# Side-chain replacements in a minibinder for replication initiator protein A

Target, replication initiator protein A from Gammaproteobacteria: MAKKPGSDVINPSRQMQLFEILDSRDSEFSNTVELYDALPKYYWGEQRELDPASIRNPVITRHFKSRGAEYSVKISPAIIEREAKDGVLHSVLIYPGPREEIVEEVLRRYAVSGSGREINDEAGVVFTISQLRRELARQKHTFRYDEIKESLLVMQKAHLECRRLSGDTTESFSGTFLGRTYLTTRKDYLNSDENTKGFTTFHPLVTHSIRSLTFRLYSYQISMQIRSSLARYIYKRMSHYWTQASEHNPYEFKVVSYLEASPRGLSVRMKDNLRAIRNALDELKKRDVLQDYYLEPIKSKEDRRVTKDAEVRCYPHPTFIARMKRANHHQKQLRQQPDPAD

Starting minibinder, 91 residues: MREYLQYGEFLIALFEQHMRFPPDDPRENLRELRDFLEDNEEHVAVLKRKLAENGGEMSEEEREAFREMIRRLEEKIEEIKREIEKTKKEL

Predicted structure:
């Protein structure tokens, strides 16, 4: 029998069972939390590291709409110390980027596979660096131990604020990408940092989403194998908002507004924006997310030789349709359970 | 006190995760399994010592929680030992 919260004898496993939704037959799937995973919270620029002296205000502000509500998203970079050749320490700014996204995805997969824990009302997960590196390599993401450690450090230091702007509420979810973290290292004869054992909590918005049952199944395997950050972003949005995907219900968007809402933003030259979208959608075809897609340029009223936007229409692959039906069924089952969060 | 029980849960969860996502290389697997065994045996010893030395200062609820964690960890120790022997045969 479980004790009340706040007792010295709490069974954390029972409190975390809401986080676990998969059995062993669903090892392909993970959870995506609707709001947190859709936020444009990553930096995809080529210069992942910035000199503090080269930037006046490192806080990135973006706007995002979801289900009729508007949100302000503010990202602050991690400040990381580096040692130069002469032994002098200096600071660099590092925003969470594609590597951090992939590392966090593995942590989230572990949480839904039975390793999720709740401490002080925050959802979290146990891991070892060896486990992370091995799983990343299995998914064709080869990183060194020090690179994975740096990604964890960046996510522990970088800050994300998500503030709801519309409606009568002023809800704000603020915190680092990874919260409370315990790292423990034991000596062993293998003498490797890879055996470091850890526990970390997720961002408060992840905890909120678990408690409010605003998460869905999606294919972890497809997400991890997608190479383009833009393609993965589109895949996650399709997984959240294209729940009734069919040959007669295509996914439609305009390129300008879609990219403005994304971590990529718009490039000055429209042809670069269109090429990025085509490349991302081509990858989604290769991964059997899309059966086909069509892109129709929209010309400027002022000069018909100038392309100012494009309309995109995507048709789903049968396997994506099946995955959406499975996610819909699972979400219905969650809503039928007594709700400890609502 | 709470930290001792929490570390036990931590060890159990990590071993179960190891078994869901084991190394393909049996030598790597064996090294990790031996590390789990050592950590689990050490923590059982810590829990038993704390119960013996400070049990009178604990509530009955706390004592029972320690006994239950010891039982769970000893069960895992036997599972780890079985996996070690199985893995040795793959070398």
């Amino acid at each position: 029998m479980a004790k009340k919260p706040g007792s010295d004898v709490i069974n954390p496993s029972r409190q975390m069972q809401l986080f676990e939704i998969l059995d062993s037959r669903d090892s392909e799937f993970s959870n995506t939390v609707e709001l947190y995973d859709a936020l444009p919270k990553y930096y995809w620029g080529e210069q992942r590291e910035l000199d503090p002296a080269s930037i006046r205000n490192p806080v990135i502000t973006r706007h995002f709409k979801s289900r009729g509500a508007e949100y302000s998203v503010k990202i602050s970079p991690a400040i990381i110390e580096r040692e130069a050749k002469d032994g002098v320490l200096h600071s660099v700014l590092i925003y969470p980027g594609p590597r951090e996204e992939i590392v966090e995805e593995v942590l989230r997969r572990y949480a839904v596979s039975g390793s999720g824990r709740e401490i002080n009302d925050e959802a979290g997960v146990v891991f070892t660096i060896s486990q992370l590196r091995r799983e990343l390599a299995r998914q064709k993401h080869t990183f060194r131990y020090d690179e994975i450690k740096e990604s964890l450090l960046v996510m522990q230091k970088a800050h994300l604020e998500c503030r709801r702007l519309s409606g009568d509420t002023t809800e704000s979810f603020s915190g680092t990408f990874l919260g409370r973290t315990y790292l423990t290292t034991r000596k062993d004869y293998l003498n490797s940092d890879e055996n470091t054992k850890g526990f970390t909590t997720f961002h408060p918005l992840v905890t909120h989403s678990i408690r409010s049952l605003t998460f869905r199944l999606y294919s972890y395997q497809i997400s991890m194998q997608i190479r383009s950050s833009l393609a993965r972003y589109i895949y996650k949005r399709m997984s959240h908002y294209w729940t009734q995907a069919s040959e007669h219900n295509p996914y439609e968007f305009k390129v300008v507004s879609y990219l403005e809402a994304s971590p990529r933003g718009l490039s000055v030259r429209m042809k670069d924006n269109l090429r990025a979208i085509r490349n991302a959608l081509d990858e989604l075809k290769k991964r059997d997310v899309l059966q086909d897609y069509y892109l129709e340029p929209i010309k400027s009223k002022e000069d018909r030789r100038v392309t100012k936007d494009a309309e995109v229409r995507c048709y789903p692959h049968p396997t994506f349709i099946a995955r959406m039906k499975r996610a819909n069924h699972h979400q219905k089952q969650l809503r039928q359970q007594p709700d400890p969060a609502d | 006190m709470r930290e001792y029980l929490q570390y036990g849960e931590f060890l159990i969860a990590l071993f179960e995760q190891h078994m869901r996502f084991p190394p393909d290389d049996p030598r790597e697997n064996l090294r990790e399994l031996r590390d789990f065994l050592e950590d689990n045996e050490e923590h059982v010893a810590v829990l038993k010592r704390k119960l013996a030395e400070n049990g009178g200062e604990m509530s009955e609820e706390e004592r029972e929680a320690f006994r239950e964690m010891i039982r769970r960890l000893e069960e895992k120790i036997e599972e780890i030992k079985r996996e070690i022997e199985k893995t040795k045969k793959e070398l």

The target site spans helices (Tyr110, Gln131, Arg134), strands (Val126, Thr184, Lys197, Gly198) and loops (Ser115, Arg186, Asn195). Residues numbered above 100 are the target's; lower numbers are the binder's unless stated otherwise.

All structures and binding effects here are computed, and none is measured. Each candidate is made from and compared with the parent, the best design so far.

## Arg2 to Tyr, Tyr7 to Trp, Pro23 to Trp and Asp39 to Tyr

Problem: What happens when these four aromatic replacements enter together?

Solution: The set is predicted to be severely damaging. In the parent, Arg2 grazes target Asp8, Tyr7 rests against Arg186, Pro23 meets Arg134 and Asp39 forms a salt bridge with Lys197. The candidate has no reliable bound structure, and no single replacement can be blamed.

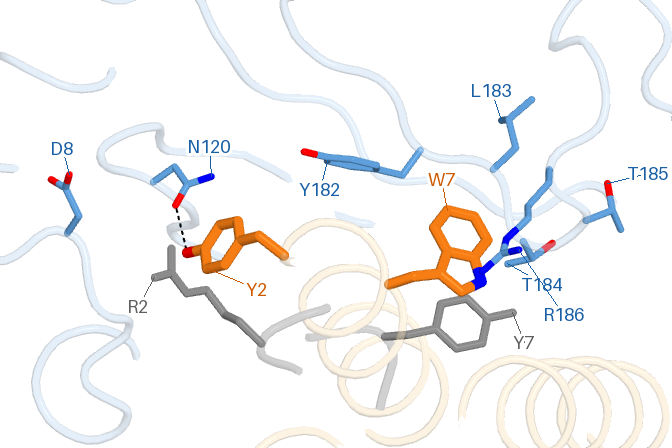
Tyr7 to Trp and Arg2 to Tyr near target Asp8, Thr184 and Arg186, with old side chains gray, new ones orange and target residues blue. Dashes in these pictures mark polar contacts in a single prediction; the text counts only contacts that most of the models share.

## Glu32 to Tyr

Problem: How does tyrosine fare at this position in helix 2?

Solution: It is predicted to be damaging. Glu32 hydrogen-bonds to Ser130 and pairs with Arg134. Tyrosine keeps the hydrogen bond and leans on Ser130, while Ala13 gains contact with Arg117, but the salt bridge disappears. That lost charge pairing probably outweighs the added packing.

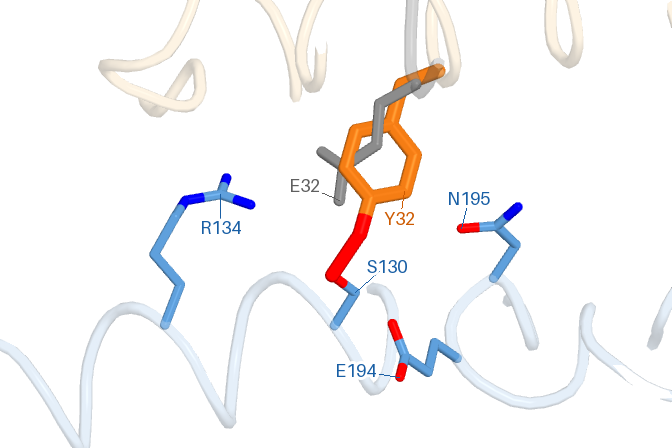
Glu32 to Tyr, with target Ser130 and Arg134.

## Glu61 to Leu

Problem: What does leucine do here in helix 3?

Solution: The replacement is predicted to be tolerated, with no real gain, so the parent stays. Neither side chain touches the target consistently. The binder shifts, bringing Asp35 and Glu38 into salt bridges with Arg186 and parting Arg20 from Ser113.

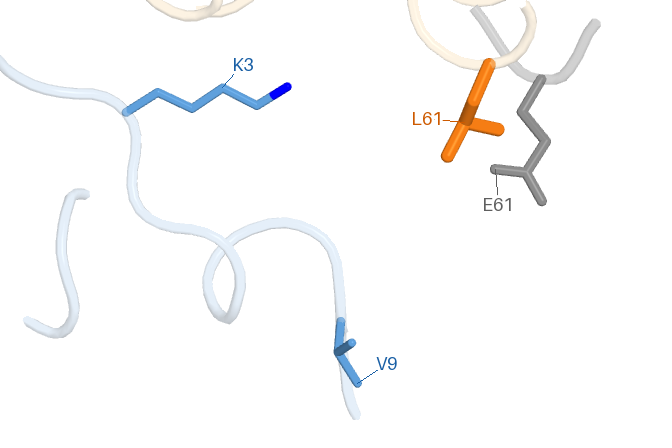
Glu61 to Leu, with target Lys3 and Val9.

## Leu14 to Trp

Problem: What follows from a larger side chain at this helix 1 position?

Solution: Tryptophan is predicted to be advantageous and is carried forward. Leucine lies against Val126, Phe127 and Lys197. Tryptophan covers Val126, Thr184, Lys197 and Gly198, and hydrogen-bonds to the Gly198 backbone. Its broad ring and NH donor seem well suited to these strands, where glycine leaves the backbone accessible. The binder also repositions: Glu38 pairs with Arg186, and Gln17 loses its bond to the Val126 backbone.

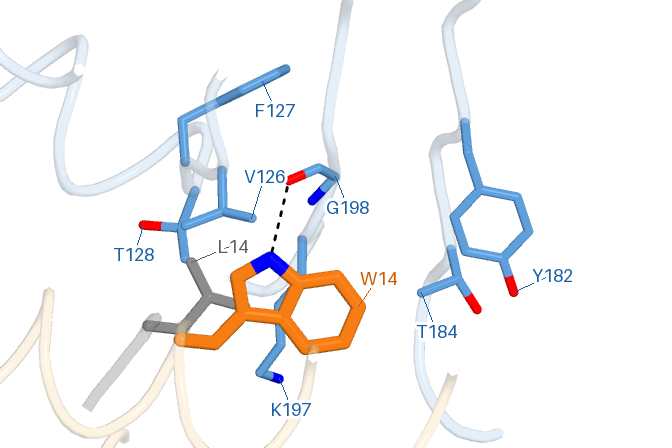
Leu14 to Trp, with target Val126, Thr184, Lys197 and Gly198.

## Asp35 to Ser

Problem: What is the effect of removing this charge from helix 2?

Solution: Serine is predicted to be tolerated, leaving the standing unchanged, and is not kept. In this parent, Asp35 only brushes Arg186, Tyr189 and Asn195, so there may be little to lose. Ser35 hydrogen-bonds to Asn195, and Arg31 gains a salt bridge with Glu194.

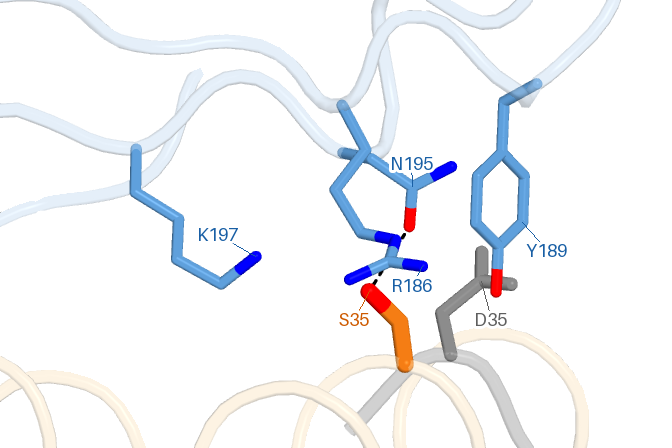
Asp35 to Ser, with target Arg186, Tyr189 and Asn195.

## Gln17 to Asp

Problem: How does a shorter, acidic residue compare here in helix 1?

Solution: This replacement is predicted to be advantageous, making the candidate the new parent. Gln17 contacts Tyr110 and Gln131 and hydrogen-bonds to Ser115. Asp17 bonds to both Ser115 and Gln131 and nestles against Val126, while Phe21 gains contact with target Ser24 and Gln131. A shorter side chain may let this region seat better.

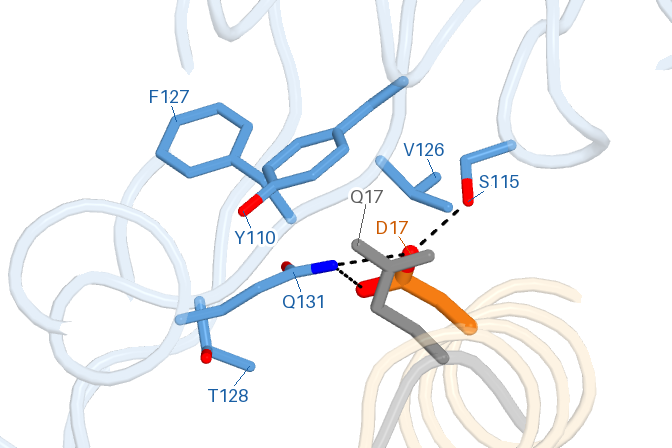
Gln17 to Asp, with target Tyr110, Ser115, Val126 and Gln131.

## Asp35 to Ile

Problem: What does a branched hydrophobic residue do at position 35?

Solution: In this parent, isoleucine is predicted to be severely damaging. Asp35 now forms salt bridges with Arg186 and Lys197 and touches Asn195; with Ile35, no dependable complex emerges. Losing those bridges may matter in this setting, although serine's result in the earlier parent argues against a general need for charge.

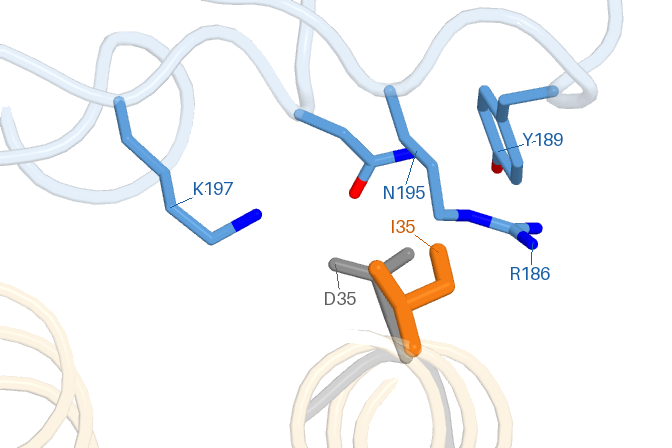
Asp35 to Ile, with target Arg186, Asn195 and Lys197.

## His18 to Leu

Problem: How does the design respond to leucine at this helix 1 position?

Solution: The change is predicted to be very damaging, and the binder finds no convincing placement. His18 has no lasting target contact, so the contacts do not explain the result.

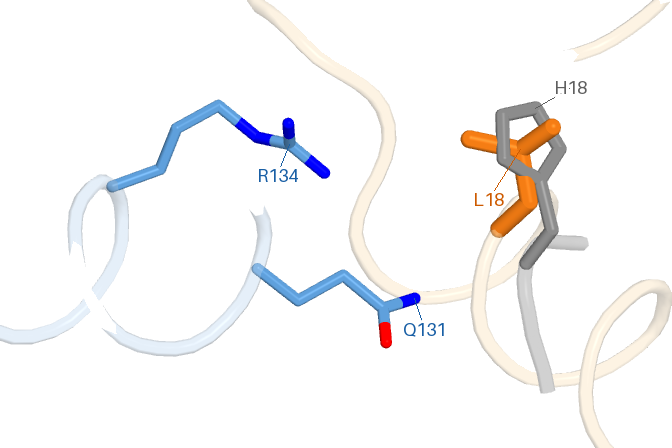
His18 to Leu, with target Gln131 and Arg134.

## Phe21 to Leu

Problem: What happens when leucine replaces the ring in the loop after helix 1?

Solution: Leucine is predicted to be damaging. Phe21 sits against target Ser24, Tyr110, Ser113 and Gln131, and its backbone hydrogen-bonds to Arg134. Leu21 only skims Tyr110, Gln131 and Arg134. The binder moves, separating Ala13 from Val126 and Asp24 from Arg138. The smaller side chain probably fills this space less well.

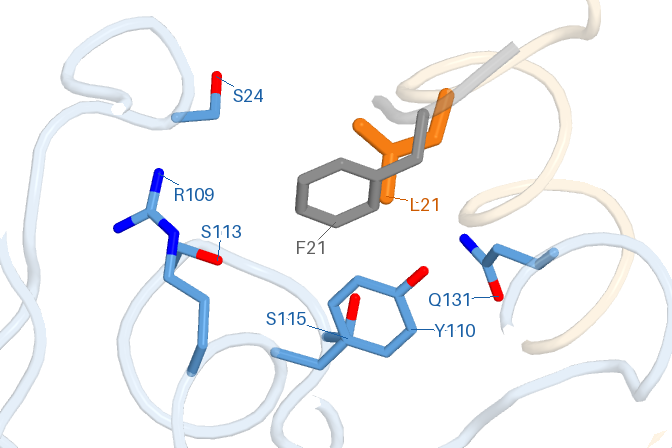
Phe21 to Leu, with target Ser24, Tyr110, Ser113 and Gln131.

## Leu11 to Gln

Problem: What difference does a polar residue make at this point in helix 1?

Solution: Very little: it is predicted to be tolerated, and the parent remains. Neither residue engages the target steadily. Elsewhere, the Asp24–Arg138 and Asp35–Arg186 salt bridges lapse without evident cost.

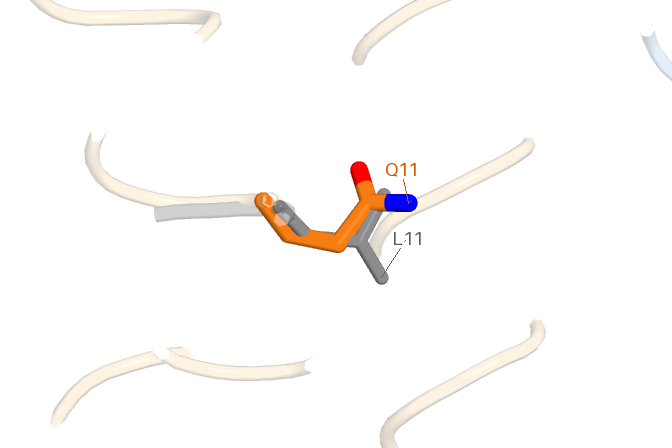
Leu11 to Gln, with no target residue near enough to draw.

## Glu28 to Trp

Problem: How does tryptophan compare with this helix 2 glutamate?

Solution: The replacement is predicted to be strongly damaging. Glu28 pairs with Arg134, whereas Trp28 lies against Glu194 in a displaced binder. Contacts of Asp17 with Ser115, Phe21 with target Ser24, and Asp24 with Arg138 also disappear. As at position 32, an acid appears to suit Arg134 better than a ring does, though added bulk may contribute.

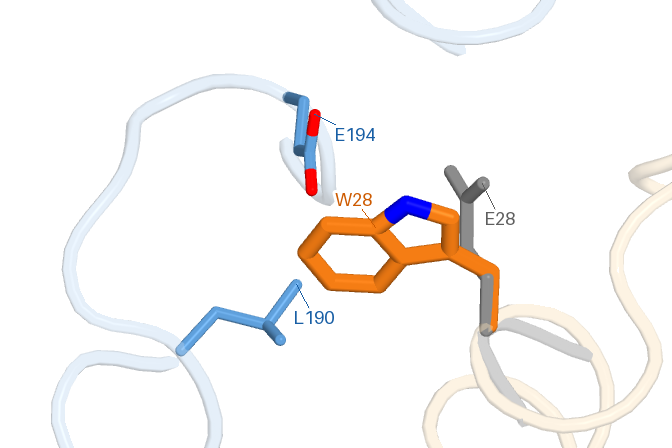
Glu28 to Trp, with target Leu190 and Glu194 and the old binder overlaid on the new pose.

## Trp14 to Tyr

Problem: What is the result of a different aromatic residue at position 14?

Solution: Tyrosine is predicted to be severely damaging. Trp14 spans Val126, Thr184, Lys197 and Gly198 and bonds to the Gly198 backbone; Tyr14 yields no trustworthy binding arrangement. Aromatic character alone seems insufficient, perhaps because tyrosine has a different shape and holds its donor elsewhere.

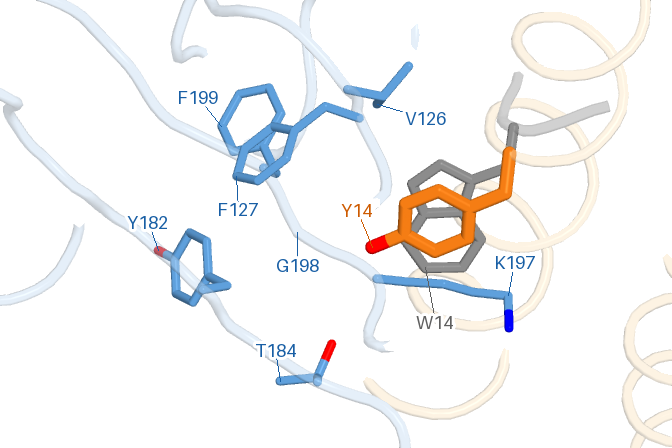
Trp14 to Tyr, with target Val126, Thr184, Lys197 and Gly198.

## Leu11 to Gln, Asp17 to Ala, Asp35 to Ile and Glu38 to Ala

Problem: How do these four replacements behave in combination?

Solution: Together they are predicted to be advantageous, and all pass into the parent. Gln11 hydrogen-bonds to Lys197, where leucine made no regular contact. Ala17 gives up aspartate's bonds to Ser115 and Gln131 but reaches Gln131 through its backbone. Ile35 trades salt bridges with Arg186 and Lys197 for packing against Leu190, still touching Asn195. Ala38 loses the bridge to Arg186 but removes a negative charge near Asp188.

No single replacement earns the credit. Alone, Gln11 is neutral and Ile35 very damaging in the predictions, so their effects seem to depend on their companions.

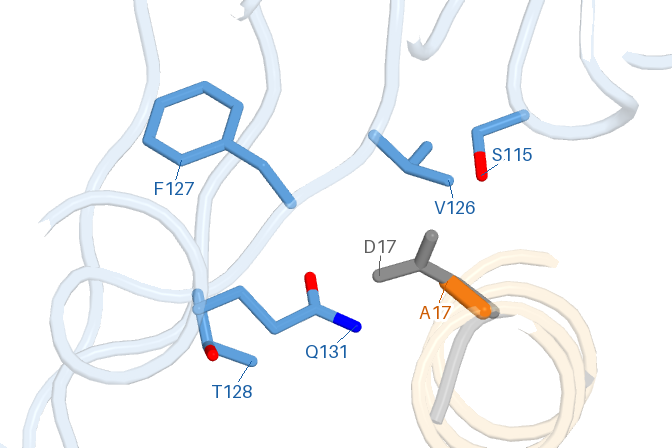
Asp17 to Ala, with target Ser115, Val126 and Gln131.

## Trp14 to Gln

Problem: What does a flexible hydrogen-bonding residue do at position 14?

Solution: Glutamine is predicted to be highly damaging. It bonds to the backbone of Phe127 and Gly198 and still touches Lys197, but loses tryptophan's contacts with Val126, Tyr182 and Thr184. Phe10 also leaves Ile119. Hydrogen bonds apparently cannot make up for the ring's broad packing.

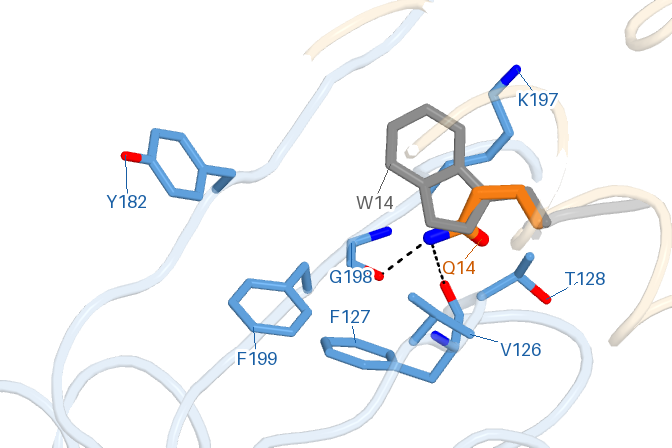
Trp14 to Gln, with target Val126, Phe127, Lys197 and Gly198.

## Gln6 to Glu, Gln11 to Phe, Trp14 to Gln and Ile35 to Glu

Problem: What is the joint effect of these four replacements?

Solution: This candidate's changes are predicted to be severely damaging. Glu6 just reaches Ile119, where Gln6 had no stable contact, and Phe11 forfeits the bond to Lys197. Gln14 again keeps backbone bonds but loses most of the packing. Glu35 leaves Leu190 for Tyr189, hydrogen-bonds to Asn195 and pairs with Lys197. Phe10 moves from Ile119 and Val126 to Lys197 and Gly198. Gln14, very damaging alone, could account for the outcome; the others are not isolated.

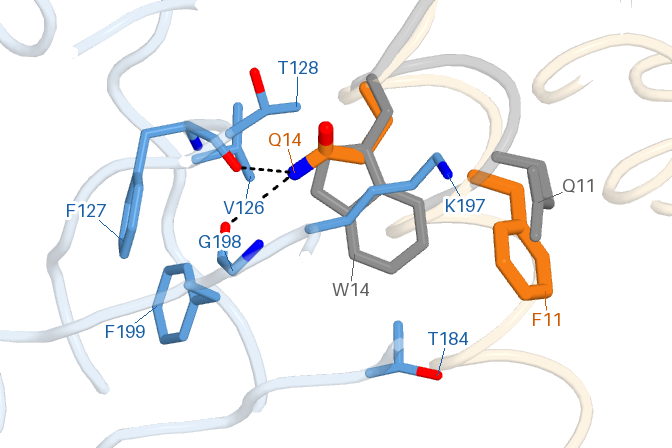
Trp14 to Gln and Gln11 to Phe, with target Val126, Thr184, Lys197 and Gly198.

## What the target wants

The best design carries Leu11 to Gln, Leu14 to Trp, Gln17 to Ala, Asp35 to Ile and Glu38 to Ala. It is predicted to be far better than the start, with a confidently modelled interface.

Final sequence: MREYLQYGEFQIAWFEAHMRFPPDDPRENLRELRIFLADNEEHVAVLKRKLAENGGEMSEEEREAFREMIRRLEEKIEEIKREIEKTKKEL

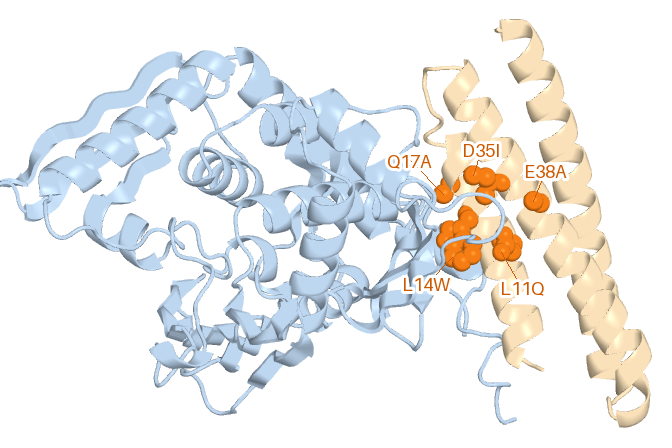
The final complex, with the target pale blue, the binder pale orange and side chains that differ from the start as orange spheres.

The predictions favor tryptophan at position 14, covering the strands and bonding to the Gly198 backbone, with Phe10 alongside on Ile119, Val126 and Phe199. They favor phenylalanine at 21 against Tyr110, and glutamates at 28 and 32 facing Arg134. Asp39 and Glu42 also meet basic target residues, though neither is tested alone. Position 17 appears to suit a short side chain, while Ile35 is favored only together with Gln11, Ala17 and Ala38.

The predictions argue against shrinking Trp14 or Phe21, exchanging Glu28 or Glu32 for aromatic residues, and replacing His18 with leucine despite its lack of steady target contact.